Scientist: How does a minibinder cover greasy side chains while accommodating the charged and polar groups among them? That is the problem at this site on a Fic/DOC family protein from Lachnospiraceae.

The target is: MDIDFLKDIHNLIARFDVDYRYLGKIREDEVMISGTSWRPEIPSNEDIDKLCEMLKIDTSKNITDQAINIGLYIMRMQPFKDGNKRVGSYAMNKILIEHGKGIFNVPVELDGKFKQKLVEYYESDDNSDLKMFVAEHCIDGTHRIKE

The 94-residue starting binder is: MSIFDKLAEEVRKFGGEVDDDDAEALLDIVEEARKRYNRDDDESDYDVLFQVLLRMAAYVRGKGHHELLYRIIQSVVDEYFDDDFKKIILRFFR

Predicted starting complex, target first:
């Protein structure tokens, strides 16, 4: 998993949300987020470097925690013009599946709560509550499977 | 023929290589995805495909069917999508 693969994912999955000129490209424009007055800064080289370093998974540490941190960082930093929640979700899932840790999915009945906690993370830059929520309610397939 | 029809066809075609219960579970995943996405015609075929394949991959994790799933994915993307999409999807699930 690297930044170029994230750009490729965005190019394919955001075609209905994003003008073709911005597909797969790190944004250079401001964006607005529904439900909050908070605005992400335009991504700096330092922001992109931080993401690139996070994508180098350290298998000696908790992989699920790293996957969640990466997905949530993408959602807040918003490297693309739109579709950043979906790109963040796919990045998380690529890492989880690659390491046999399960799958990230927000249950339909918890979607409102997830969005509320995501806005709280946007405004505070503190992912602790949202990360706990994701780990407890949004990771499927961590149970042992009977034959 | 819809992408869900193609997925189901491919699961049935390779069903002799897996336990009958596993083949039925994969078919159930395809059918649940079909029901959900038939209610929202605005979703892109790429998003629909990714989401159903993620569910199938989660099911086959640890069961030794990852090669079979990869072959199913390859057959579906070869028929429905251009080379750029095929490259990315196949890399995602390899």
């Amino acid at each position: 998993m690297d930044i170029d693969f994230l750009k490729d994912i965005h190019n394919l999955i955001a075609r209905f949300d994003v003008d073709y000129r911005y597909l797969g490209k790190i944004r250079e424009d401001e964006v607005m987020i529904s439900g909050t007055s908070w605005r992400p800064e335009i991504p700096s080289n330092e922001d992109i470097d931080k993401l690139c370093e996070m994508l180098k998974i350290d298998t000696s540490k908790n992989i699920t925690d790293q996957a969640i941190n990466i997905g949530l960082y993408i959602m807040r930093m918003q490297p693309f013009k739109d579709g950043n929640k979906r790109v963040g979700s796919y990045a998380m899932n690529k890492i989880l599946i690659e390491h046999g840790k399960g799958i990230f999915n927000v249950p339909v009945e918890l979607d409102g709560k997830f969005k509320q906690k995501l806005v709280e993370y946007y405004e505070s830059d503190d992912n602790s509550d949202l990360k706990m929520f994701v780990a407890e309610h949004c990771i499927d397939g961590t149970h042992r499977i009977k034959e | 023929m819809s992408i869900f029809d193609k997925l189901a066809e491919e699961v049935r075609k390779f069903g002799g290589e897996v336990d009958d219960d596993d083949a039925e579970a994969l078919l159930d995943i395809v059918e649940e995805a079909r029901k959900r996405y038939n209610r929202d015609d605005d979703e892109s075929d790429y998003d629909v495909l990714f989401q159903v394949l993620l569910r199938m991959a989660a099911y086959v994790r640890g069961k030794g069917h990852h090669e079979l799933l990869y072959r199913i994915i390859q057959s579906v993307v070869d028929e429905y999508f251009d080379d750029d999409f095929k490259k990315i999807i196949l890399r995602f699930f390899r």

Colleague: All structures and binding outcomes here are computed, not measured. At the start, binder helix 3 lies against target L12, I13, Y90, I97 and I103, while binder helix 5 meets target F5, I9, L12 and K94.

Scientist: Does changing I to V at position 88 and F to R at position 92 make this a weaker binder?

Colleague: Yes, far weaker by prediction, so the start remains the running best. Binder I88 rests on target D8 and L12, and binder F92 nestles among target F5, I9, Y90 and K94. The variant has no reliable placement. Putting a charge in that largely nonpolar pocket is the likely problem, though the edits are not separated.

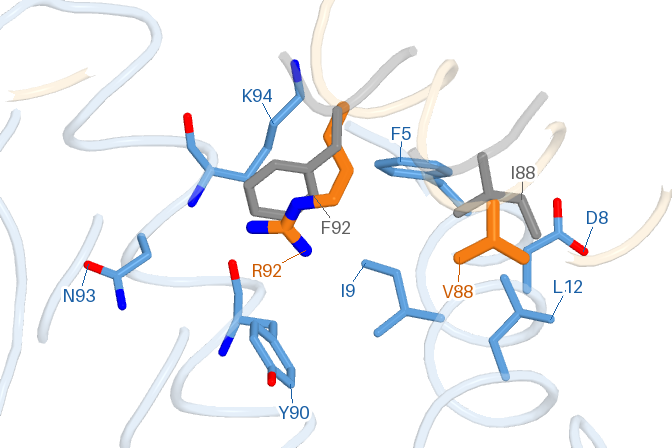
F to R at position 92 and I to V at position 88 are laid onto the earlier pose, old side chains gray and new ones orange, with target residues including F5, I9, L12 and Y90 in blue. Throughout, dashed lines are the polar contacts of just the one model drawn; the discussion ignores those that don't recur across predictions.

Scientist: Should D to Y at position 47, R to F at position 61 and K to Q at position 63 be considered a gain-of-binding combination?

Colleague: No, it is predicted to lose binding and is dropped. Binder D47 forms a salt bridge with target R86 and a hydrogen bond to target Y90. Binder R61 only grazes target G100, and binder K63 has no lasting contact. The variant's placement is uncertain, leaving the cause open.

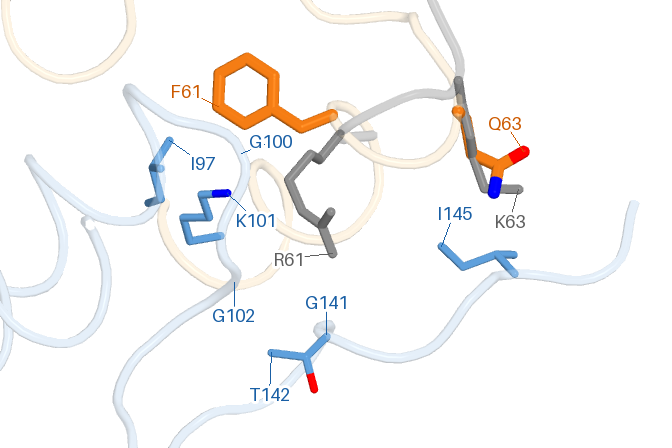
R to F at position 61 and K to Q at position 63 are laid onto the earlier pose near target I97, G100 and K101.

Scientist: Is binding diminished with L to M at position 54 and R to Y at position 55?

Colleague: No; predicted binding is enhanced, making this the running best. In binder helix 3, M54 keeps leucine's contacts with target Y90, N93 and I97 but leaves I103. Binder Y55 now covers that residue and replaces arginine's salt bridge to target D140 with hydrogen bonds to target N105 and D140. A ring with a polar tip plausibly suits this mixed surface, although either edit could contribute.

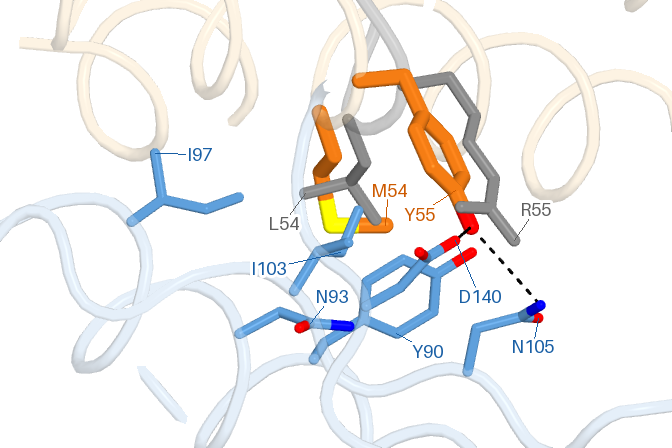
L to M at position 54 and R to Y at position 55 are shown with target Y90, I97, I103, N105 and D140.

Scientist: Do F to E at position 50 and R to N at position 91 reduce affinity?

Colleague: Yes, they sharply reduce predicted affinity, and neither stays. Binder F50 sits against target L12, I13 and Y90, while binder R91 pairs with target D2 and leans on target F5. No dependable pose emerges afterward. Burying a carboxylate and removing a salt bridge could both be costly.

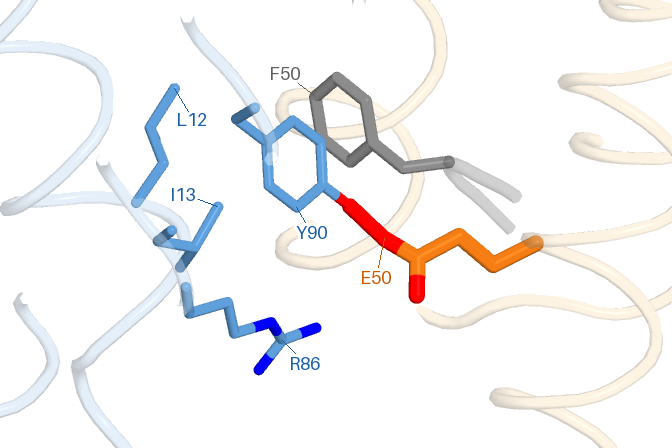
F to E at position 50 is shown with target L12, I13, R86 and Y90.

Scientist: What would you expect from E to Y at position 24 and A to L at position 57?

Colleague: Expect roughly unchanged binding, so the running best stands. Binder position 24, in helix 2, makes no steady contact either way. Binder L57 presses on target I97, which alanine only brushes, but binder M54 loses target Y90. The added contacts, here and elsewhere, bring no clear benefit.

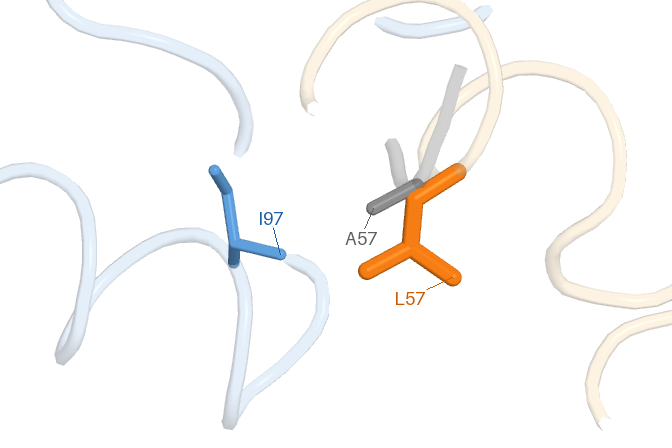
A to L at position 57 is shown beside target I97.

Scientist: Are D to I at position 47 and I to V at position 88 expected to increase affinity?

Colleague: Yes, an increase is expected, and both carry forward. Binder I47 gives up aspartate's polar links to target R86 and Y90 and settles against target I13. Binder V88 keeps target D8 and L12 and adds I9. Nonpolar packing may be worth more here than a salt bridge, whose partners must shed water. Valine's presence in this improvement also points to the arginine as the first trial's problem.

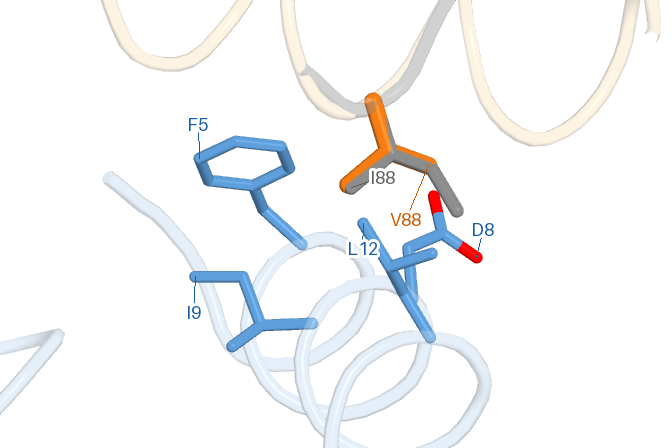
I to V at position 88 is shown with target F5, D8, I9 and L12.

Scientist: Do F to Y at position 50 and F to N at position 92 weaken the binder?

Colleague: Yes, it is modelled as far weaker, with no trustworthy pose, and both edits are discarded. The two phenylalanines together cover target F5, I9, L12, I13 and Y90. Asparagine probably leaves its pocket underfilled, and tyrosine may bury a hydroxyl without a partner.

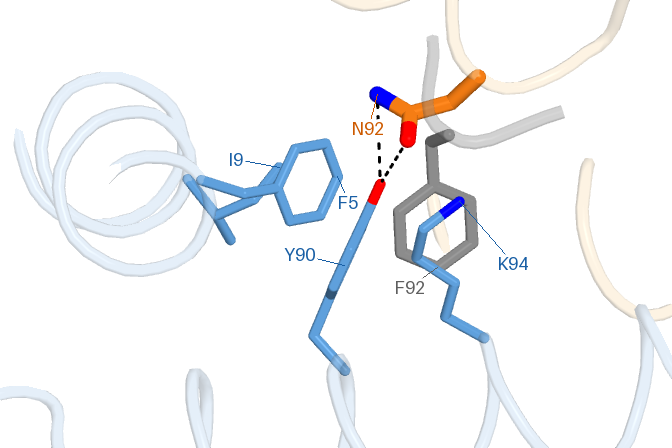
F to N at position 92 is shown with target F5, I9, Y90 and K94.

Scientist: Should K to R at position 13, Y to P at position 46 and G to Q at position 62 count as a gain-of-binding variant?

Colleague: Yes, it gains predicted binding and becomes the running best. Binder position 13 stays off the interface. Binder P46 gives up tyrosine's contacts with target L12 and F16, while binder Q62 reaches the backbone of target G141 with a hydrogen bond that glycine lacks. Proline often suits a helix's beginning, and replacing glycine can steady a helix, so part of the gain may lie within binder helix 3.

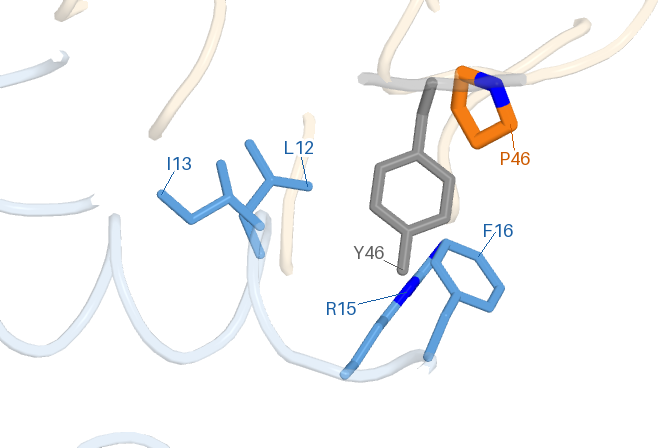
Y to P at position 46 is shown with target L12, I13, R15 and F16.

Scientist: Is binding diminished with M to Q at position 54 and Y to H at position 55?

Colleague: No, computed binding is about the same, and the running best stays. Binder Q54 keeps methionine's packing against target Y90 and I97 and hydrogen bonds to target N93. Binder Y55 lies against target I103, R144 and I145 at this stage; histidine meets target I103 and N105. An unbranched chain followed by a ring seems acceptable in either form.

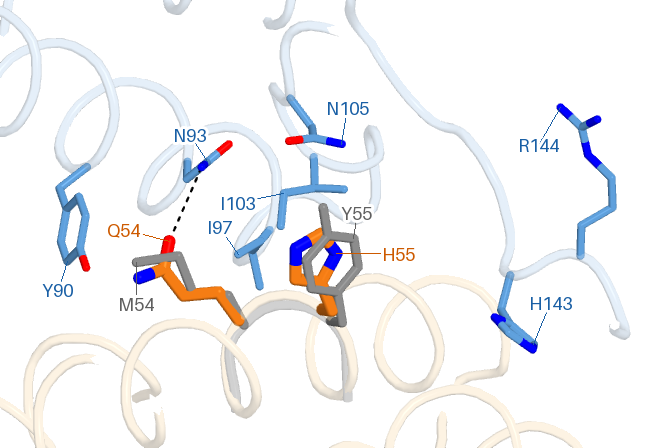
M to Q at position 54 and Y to H at position 55 are shown with target Y90, N93, I97, I103 and N105.

Scientist: Do M to I at position 54 and A to I at position 58 reduce affinity?

Colleague: Yes, predicted affinity falls greatly, so neither is kept. Binder I54 loses methionine's contacts with target Y90 and N93, touching target I97 and I103. Binder I58 presses against target I97 and G102, which alanine only skims. Two beta-branched side chains a turn apart may keep the helix from seating well.

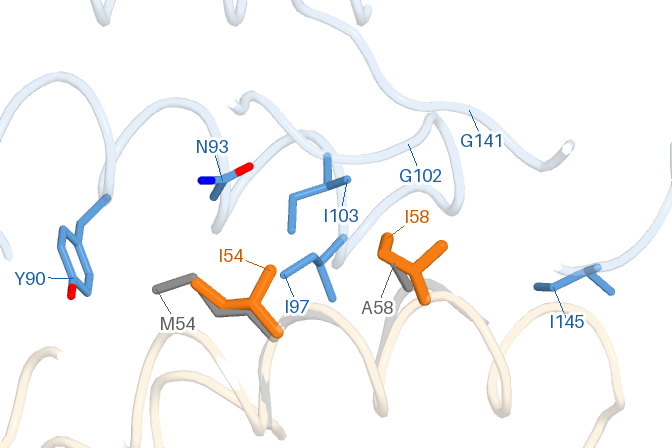
M to I at position 54 and A to I at position 58 are shown with target Y90, N93, I97, G102 and I103.

Scientist: What would you expect from R to V at position 61 and F to Y at position 92?

Colleague: Expect stronger binding, probably; both join the running best. Binder V61 retains arginine's contact with target I97 but not G100. Binder Y92 preserves the ring's packing against target F5, I9, Y90 and K94 and adds hydrogen bonds to the backbone of the last two. This pocket appears to accept polarity when the ring remains, though valine may share the credit.

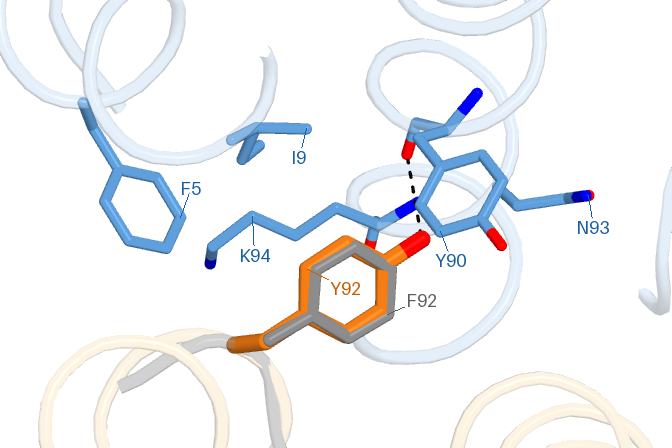
F to Y at position 92 is shown with target F5, I9, Y90 and K94.

Scientist: Are I to L at position 3, F to M at position 50 and Y to F at position 59 expected to increase affinity?

Colleague: No; a decrease is expected, and they are set aside. Binder position 3 has no steady contact before or after. Binder M50 keeps phenylalanine's contact with target Y90 and adds target L12, but binder Q51 loses its hydrogen bond to target Y90. Binder F59 loses tyrosine's contact with target H143. Either loss could matter.

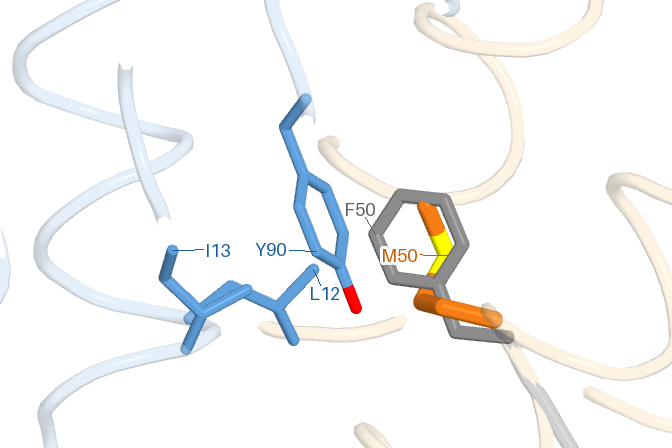
F to M at position 50 is shown with target L12, I13 and Y90.

Scientist: Does F to M at position 50, paired with F to E at position 85, make a weaker binder?

Colleague: Yes, weaker in the predictions, so the running best holds. Binder E85 keeps phenylalanine's contact with target L12 and forms a salt bridge with target R15. However, binder Q51 and Y55 lose their hydrogen bonds to target Y90 and N105. The first loss accompanies both trials with this methionine, suggesting that the phenylalanine helps organize its surroundings.

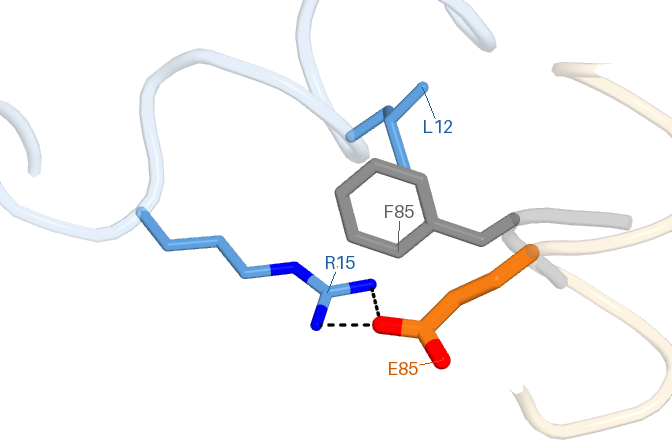
F to E at position 85 is shown with target L12 and R15.

Scientist: Should D to P at position 21 with Y to L at position 55 be considered a gain-of-binding variant?

Colleague: No, it loses modelled binding and is dropped. Binder L55 still covers target I103 but cannot make tyrosine's hydrogen bond to target N105. Binder position 21 stays out of contact, although proline could affect helix 2.

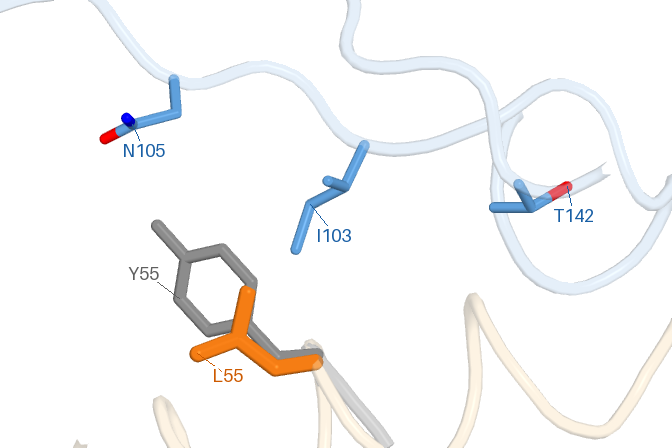
Y to L at position 55 is shown with target I103, N105 and T142.

Scientist: Is binding diminished with V to A at position 48, F to E at position 85 and L to R at position 90?

Colleague: Yes, predicted binding is greatly diminished, and none is kept. Binder E85 again retains target L12 and pairs with target R15, while binder D82 loses its own bridge to that arginine. Binder positions 48 and 90 have no steady target contacts either way, so contacts hardly explain so large a drop. Those edits may disturb the binder's own packing.

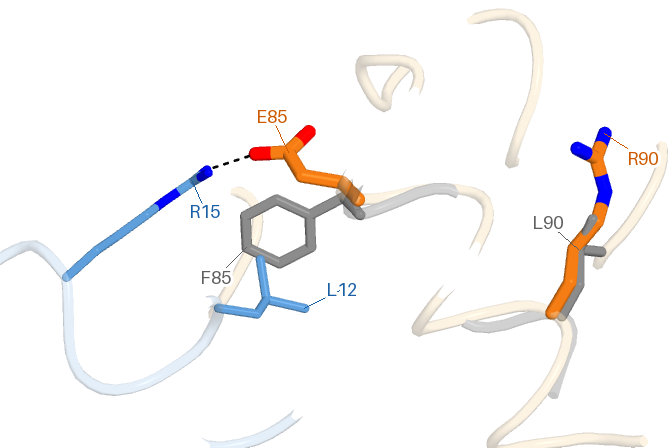
F to E at position 85 and L to R at position 90 are shown with target L12 and R15.

Scientist: Which design is best overall?

Colleague: The one that last acquires V61 and Y92. It is predicted to bind far better than the start, with a confidently modelled interface, and also carries binder R13, P46, I47, M54, Y55, Q62 and V88.

Its sequence is: MSIFDKLAEEVRRFGGEVDDDDAEALLDIVEEARKRYNRDDDESDPIVLFQVLMYMAAYVVQKGHHELLYRIIQSVVDEYFDDDFKKVILRYFR

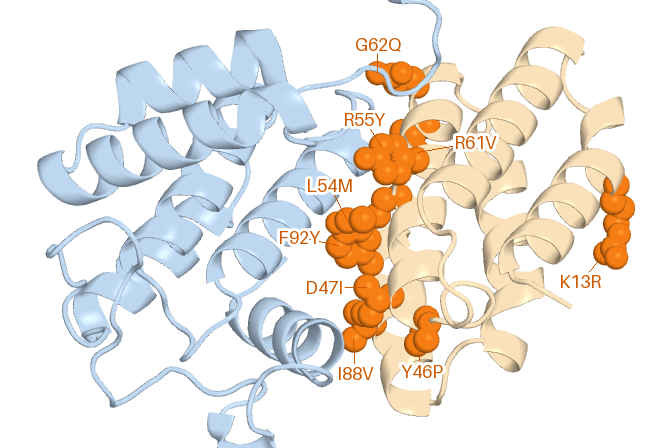
The final complex shows the target in pale blue, the binder in pale orange and side chains that differ from the start as orange spheres.

Scientist: What does this target want from a binder?

Colleague: The predictions favor nonpolar packing from binder helices 3 and 5, supported by hydrogen bonds, though grouped edits make each preference an inference. They favor binder F50 against target Y90 and an aromatic ring at binder position 92, preferably tyrosine. Binder position 54 suits methionine or glutamine, and 55 a polar ring. Binder I47, V88 and V61 supply compact packing, with a small residue at 58 and phenylalanine at 85. Binder Q51 hydrogen bonds to target Y90, while binder D82 and R91 pair with target R15 and D2.

They disfavor losing the rings at binder positions 50, 55 and 92, paired beta-branched residues at 54 and 58, and the combinations with glutamate at 85. Nonpolar residues away from the interface also deserve caution, since they may hold the binder together.